# Fitting a helical minibinder to an FHA domain

How does a small protein hold on to a surface where charged and oily groups lie side by side? Covering nonpolar side chains is usually favorable, but covering a charge strips away its water, a cost that a well-placed partner has to repay. Our target, a bacterial FHA domain-containing protein, poses this problem across a patch of strands and loops.

The target sequence: MAKLVQIKDGSAGVVFPIQKAKITLGRDESNDICLNDSLVSKFHAVIEITVNNAKGGVYEYILQDLESTNNTYVNDQMINLHRLSEGDRIRIGTNNFTFDDSEDQRLDETAKLHKSWIPGVYYTGPK

The starting 63-residue binder: GEEEEEELLDLYARLIRRYIEEYAQNGERFKSPREERRFLARLRRLERRFRRLKRRRRRRRRQ

Backbone model:
């Protein structure tokens, strides 16, 4: 299960698991990740989980900027739409995150040991 | 490069298709007209950016 790891003062801070098909980011309290930062738009960006059937049904995490005032940056480049890869650095206003998709290797082992452990993402990509 | 551009075009196309399918199946289930407008605004934005990128690709292929 992928997550955003906030970077604060050069160290890992708050971890935000990506557990829904759409995760919104912004200053408004209705966002899934609410950023109390005047440089962040009320509805700034969204991360969407989608399935790439051409690549065998793999899950992809797509970051979309919602025409924010101060833009969204990945690896120091302004983006409009970007497929997130392990280790990508995301900046929104003064907030910095790392995209971490490295825990997938342990899901099979966890599923064996804890049958009720499901990362709990129901995908909204009907056929 | 050209390979990155093709990947980006594919991402836009797939995400636009998903938005259209979601709207067709769940359009009456928005919690409010404001949420529906925000959803449709996201779709229009994706379509606009997708068209712009396709125009750029067409120009490059003619050179």
């Amino acid at each position: 299960m992928a997550k955003l790891v906030q970077i604060k003062d050069g160290s890992a801070g708050v971890v935000f698991p990506i557990q829904k098909a759409k995760i919104t980011l912004g200053r408004d309290e209705s966002n899934d990740i609410c950023l109390n930062d005047s440089l962040v738009s009320k509805f700034h960006a969204v991360i969407e989980i989608t399935v790439n059937n051409a690549k065998g049904g793999v899950y992809e995490y797509i970051l979309q900027d919602l025409e924010s005032t101060n833009n969204t940056y990945v690896n120091d480049q302004m983006i409009n739409l970007h497929r997130l890869s392990e280790g990508d650095r995301i900046r929104i206003g003064t907030n910095n995150f790392t995209f971490d998709d490295s825990e997938d290797q342990r899901l099979d082992e966890t599923a064996k040991l804890h049958k009720s452990w499901i990362p709990g993402v129901y995908y909204t990509g009907p056929k | 490069g050209e390979e990155e551009e093709e990947e980006l075009l594919d991402l836009y196309a797939r995400l636009i298709r998903r938005y259209i399918e979601e709207y067709a199946q769940n359009g009456e289930r928005f919690k409010s007209p404001r949420e529906e407008r925000r959803f449709l605004a996201r779709l229009r934005r994706l379509e606009r950016r997708f068209r712009r990128l396709k125009r750029r690709r067409r120009r490059r292929r003619r050179q």

All structures and effects on binding described here come from computer prediction, not laboratory measurement.

The binder's first helix lies against target residues including E48, E60, I62, L81 and R83, while its second meets F43, N80 and the stretch from Q64 to E67. Each mutant is made from, and compared with, the best design so far, which we call the reference.

## Mutant 1: L11N

The predicted consequence of L11N for complex formation is a large loss. The binder's L11, in the first helix, rests against target I62 and R83. With asparagine there, the binder has no reliable placement, perhaps because a polar amide is a poor substitute for leucine's hydrocarbon.

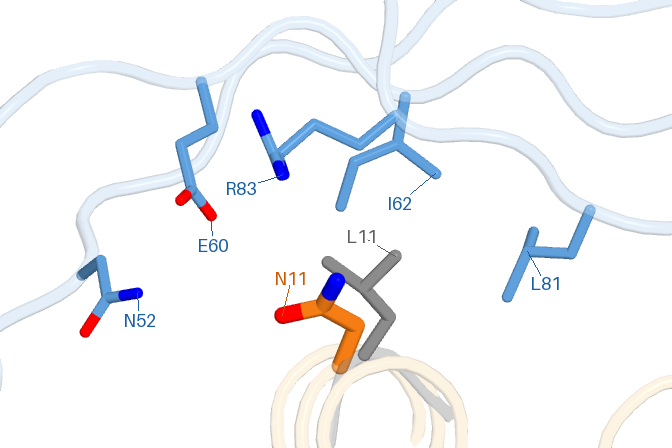
L11N laid onto the reference pose, with the old side chain in gray, the new one in orange and target N52, E60, I62, L81 and R83 in blue. Only one of the repeated predictions is pictured each time, with dashes for its possible hydrogen bonds; the text goes by what most predictions agree on, which may be fewer bonds.

## Mutant 2: L15P

With L15P, the modelled complex seems far more loosely bound. A helical turn beyond position 11, the binder's L15 touches target E48. Proline lacks the backbone NH that a helix needs, so distortion may explain why the binding arrangement becomes uncertain.

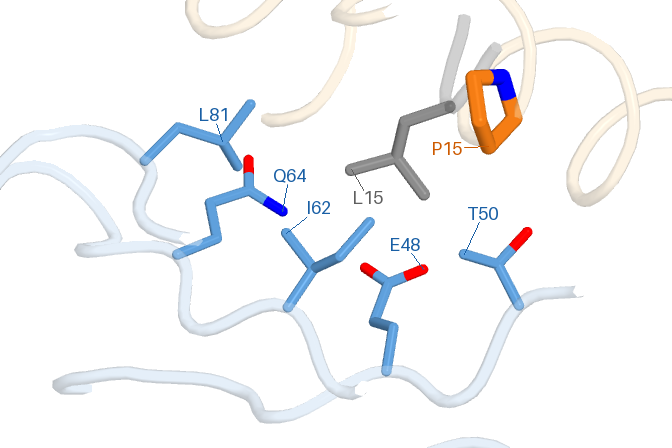
L15P laid onto the reference pose, near target E48, T50, I62, Q64 and L81.

## Mutant 3: R38S

With R38S in place, the binder is predicted to underperform the reference. R38, in the second helix, lies against target F43, whereas the short serine keeps no regular partner. Binder R42 also ends up near target K22, where like charges may add a penalty.

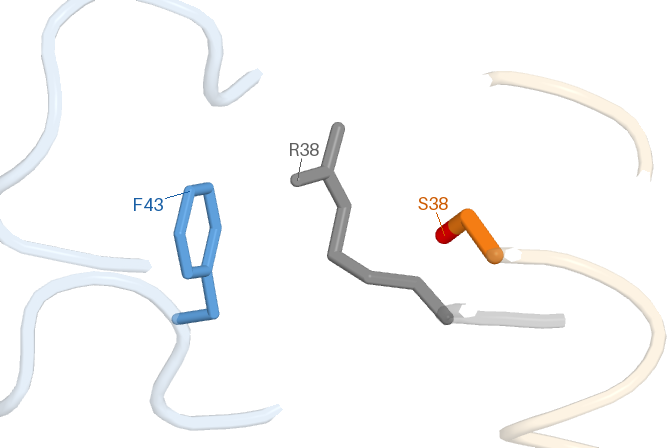
R38S beside target F43.

## Mutant 4: R45F

For R45F, the computed effect on binding is a loss. In the second helix, R45 contacts target L66 and forms a salt bridge with E67. Phenylalanine touches only E67, and binder R49 loses its polar bonds to target D65 and N80. The rigid ring may fit awkwardly enough to disturb its neighbor.

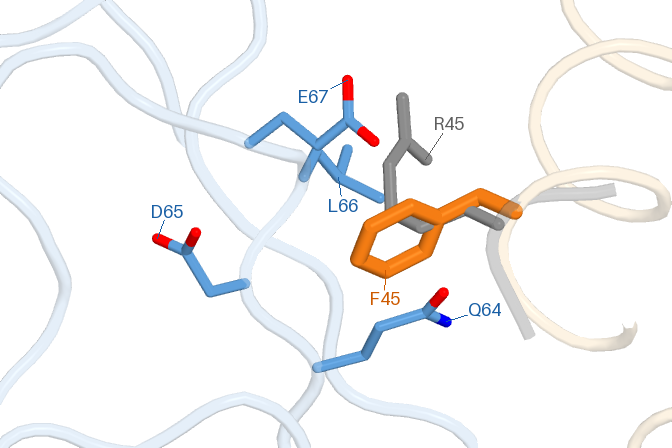
R45F with target Q64, D65, L66 and E67.

## Mutant 5: L11Q

With L11Q, the predicted complex looks much looser. Glutamine reaches farther than asparagine, yet the binder again cannot be placed with confidence. Extra length apparently does not make up for bringing an amide to target I62.

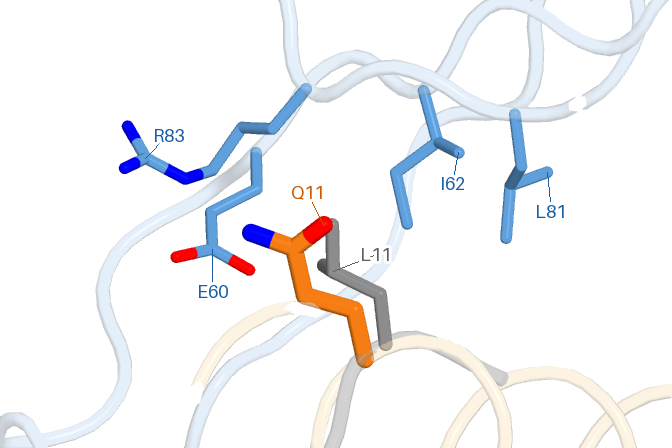
L11Q laid onto the reference pose, near target E60, I62, L81 and R83.

## Mutant 6: L11H

Carrying L11H, the binder is expected to fall far short of the reference. Leucine's contacts with target I62 and R83 give way to an ill-defined complex. Histidine supplies bulk, but its flat, polar ring probably has the wrong shape and chemistry.

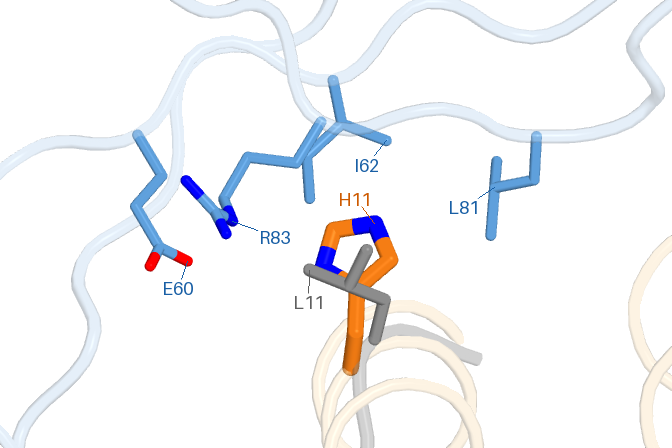
L11H superimposed on the reference pose, with target E60, I62, L81 and R83.

## Mutant 7: L11D

L11D brings a large predicted loss in binding. Aspartate could in principle pair with target R83, but no dependable pose emerges. Replacing the nonpolar contact at target I62 with a charge, close to the acidic E60, plausibly costs too much.

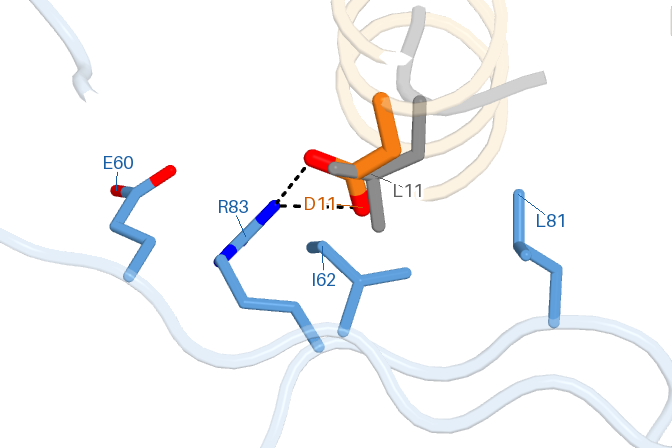
L11D among target E60, I62, L81 and R83.

## Mutant 8: E7R

With E7R, the computed complex seems far less tightly held. E7, early in the first helix, makes a salt bridge with target R83. Reversing the charge leaves the binder's position unresolved, presumably because attraction turns into repulsion.

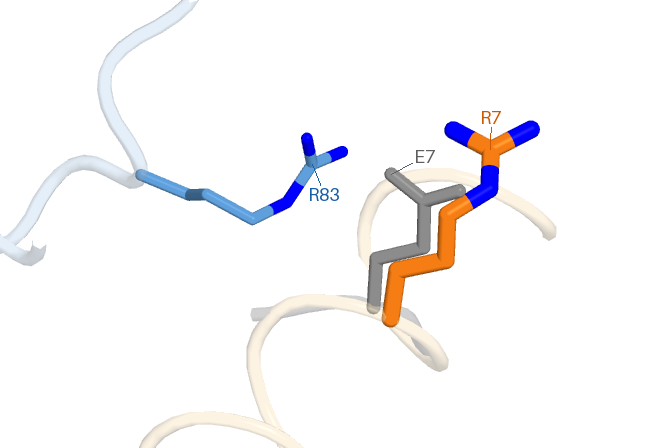
E7R laid onto the reference pose, beside target R83.

## Mutant 9: Y19F

With Y19F in place, predicted binding drops far below that of the reference. The first helix's Y19 both leans on target E48 and hydrogen-bonds to it. Phenylalanine lacks only the hydroxyl, yet the binder no longer docks convincingly, which suggests that this hydrogen bond matters greatly.

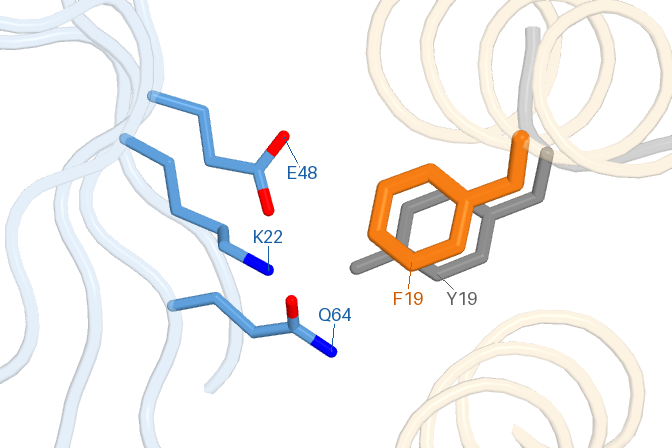
Y19F with target K22, E48 and Q64.

## Mutant 10: R18I

R18I makes essentially no difference to predicted binding. In the first helix, R18 hydrogen-bonds to the backbone of target I49 but sits near the positive K22. Isoleucine touches target T50 instead, and binder L15 gains contact with target L81. Gains and losses may cancel, and the starting design remains the reference.

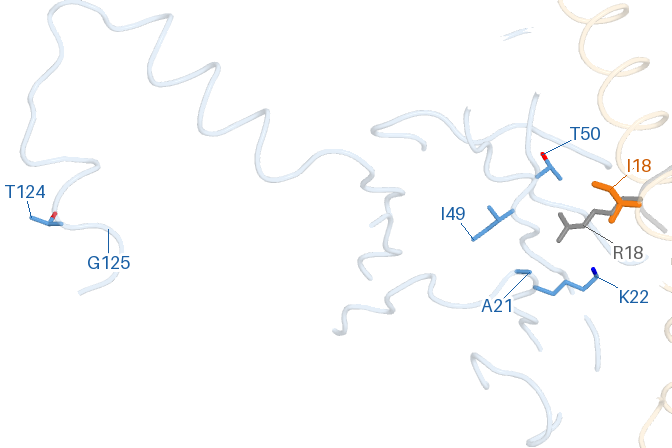
R18I with nearby target residues, including K22, I49 and T50.

## Mutant 11: R45M

With R45M, the modelled complex seems far more tightly bound. Methionine gives up the salt bridge to target E67 but still lies against both L66 and E67. An uncharged, non-aromatic side chain may cover this spot at a lower cost in lost water, while binder R48 still offers E67 a charged partner. This mutant becomes the reference.

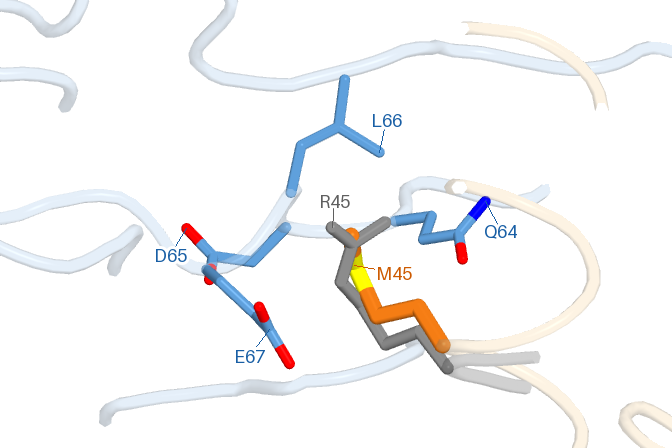
R45M against target Q64, D65, L66 and E67.

## Mutant 12: L11F

With L11F added, the binder is predicted to trail the new reference by a wide margin. Phenylalanine keeps target I62 and R83 and also reaches E60 and L81. Elsewhere, binder R14 gains a hydrogen bond to the backbone of target V51, while binder L46 loses target Q64. The larger ring may shift how the helices sit, so more contacts need not mean a better fit.

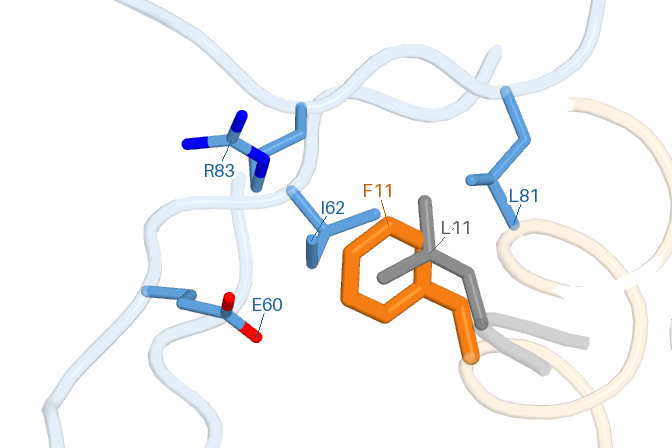
L11F among target E60, I62, L81 and R83.

## Mutant 13: R37E

The computed consequence of R37E is no real change. Neither side chain at this second-helix position engages the target consistently, which may be why a charge reversal is tolerated. The edit is not kept.

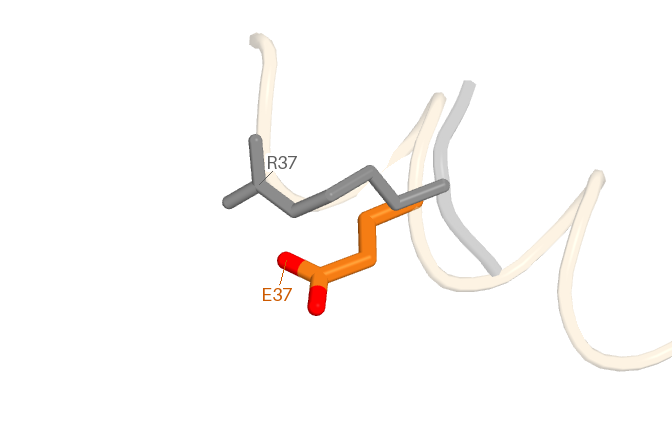
R37E, with no target residue close enough to draw.

## Mutant 14: L15I

With L15I, the predicted complex seems more loosely bound. Leucine touches target E48, whereas isoleucine touches I62. The two are equal in size but branch at different points, so shape appears to matter here.

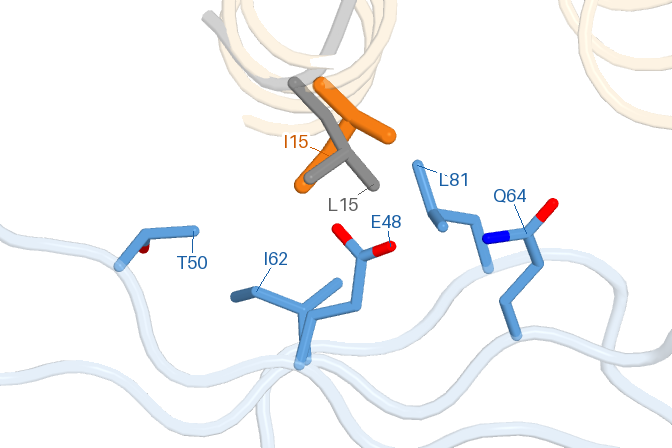
L15I with target E48, T50, I62, Q64 and L81.

## Mutant 15: R14S

With R14S in place, the binder is expected to do far worse than the reference. From the first helix, R14 runs along target N52 and forms a salt bridge with E60. Serine, short and neutral, does neither, and a new contact between binder L15 and target L81 evidently cannot compensate.

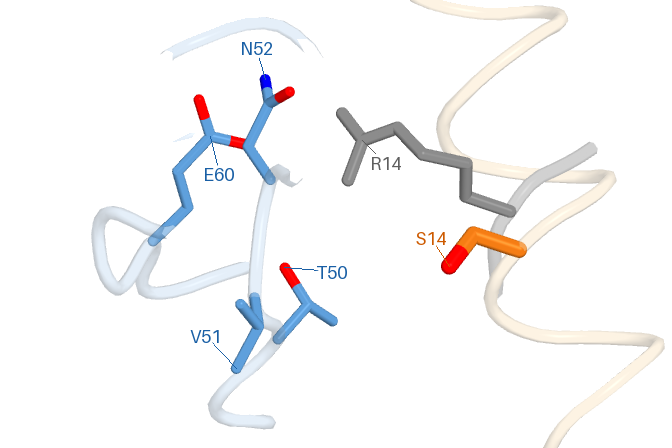
R14S near target T50, V51, N52 and E60.

## Mutant 16: R57M

For R57M, the modelled result is a loss in binding. Position 57, late in the second helix, has no lasting target contact before or after the edit. Binder L15 picks up target L81, but the contacts do not explain the decline.

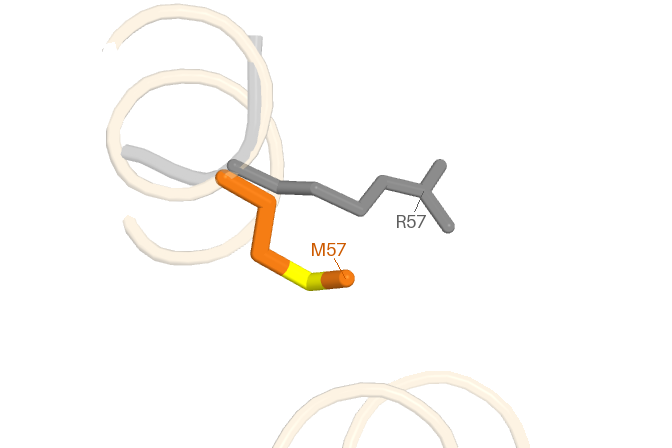
R57M, with no target residue within drawing range.

## Mutant 17: R49L

With R49L, the computed complex looks much less tightly bound. The second helix's R49 forms a salt bridge with target D65 and hydrogen-bonds to N80 and the D65 backbone. Leucine still touches N80 but can make none of those bonds, the likely reason for the drop. Binder L15 again gains target L81, without rescuing the mutant.

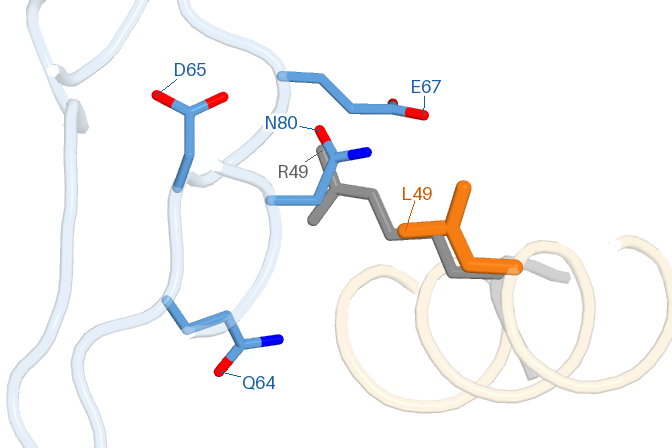
R49L with target Q64, D65, E67 and N80.

## Mutant 18: D10S

Carrying D10S, the binder is predicted to underperform the reference. Neither aspartate nor serine at this first-helix position holds on to the target, so the contacts leave the cause open.

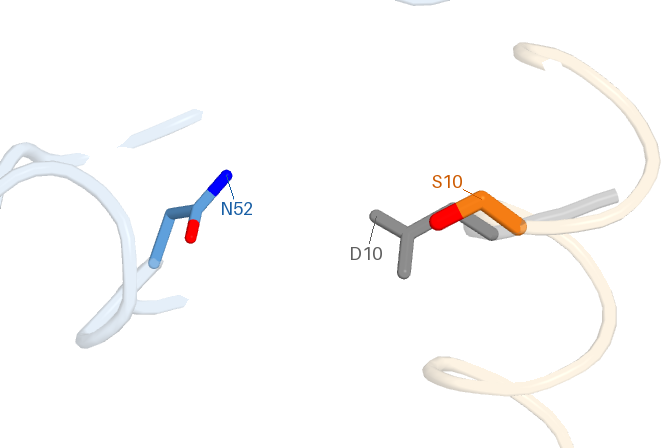
D10S near target N52.

## Mutant 19: M45I

The predicted consequence of M45I for complex formation is a gain. Isoleucine meets the same target residues as methionine, L66 and E67, so a change of partners is not the reason. Its more rigid side chain may fit more snugly or lose less freedom on binding. The edit is kept.

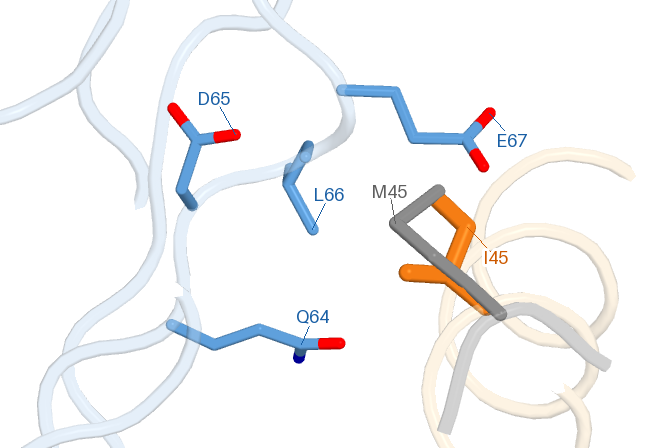
M45I against target Q64, D65, L66 and E67.

## What this target wants from a binder

The best design differs from the start only by R45I, reached by way of methionine. It is predicted to bind far better, with a confidently modelled interface.

Its sequence: GEEEEEELLDLYARLIRRYIEEYAQNGERFKSPREERRFLARLRILERRFRRLKRRRRRRRRQ

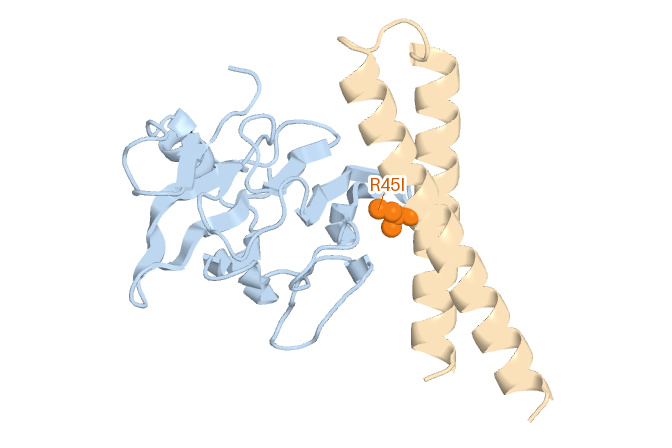
The whole final complex, with the target in pale blue, the binder in pale orange and the R45I side chain as orange spheres.

On the binder's first helix, the predictions favor leucine at position 11, against target I62, and leucine at 15, against target E48. Around these they favor matched polar partners: an acid at 7 for target R83, arginine at 14 for target E60, and tyrosine at 19 with its hydroxyl on target E48. Position 18 accepts either arginine or isoleucine.

On the second helix, they favor arginine at 38 against target F43, arginine at 49 for target D65 and N80, and a nonpolar, non-aromatic side chain at 45 over target L66 and E67, where isoleucine is the best of those tried.

The predictions argue against polar or aromatic residues at 11, proline or isoleucine at 15, and phenylalanine at 45. They also urge care at 10 and 57, where edits cost something despite the lack of direct contact. Above all, they favor judging each salt bridge separately: keep those from binder positions 7, 14 and 49, and trade the one at 45 for a nonpolar fit.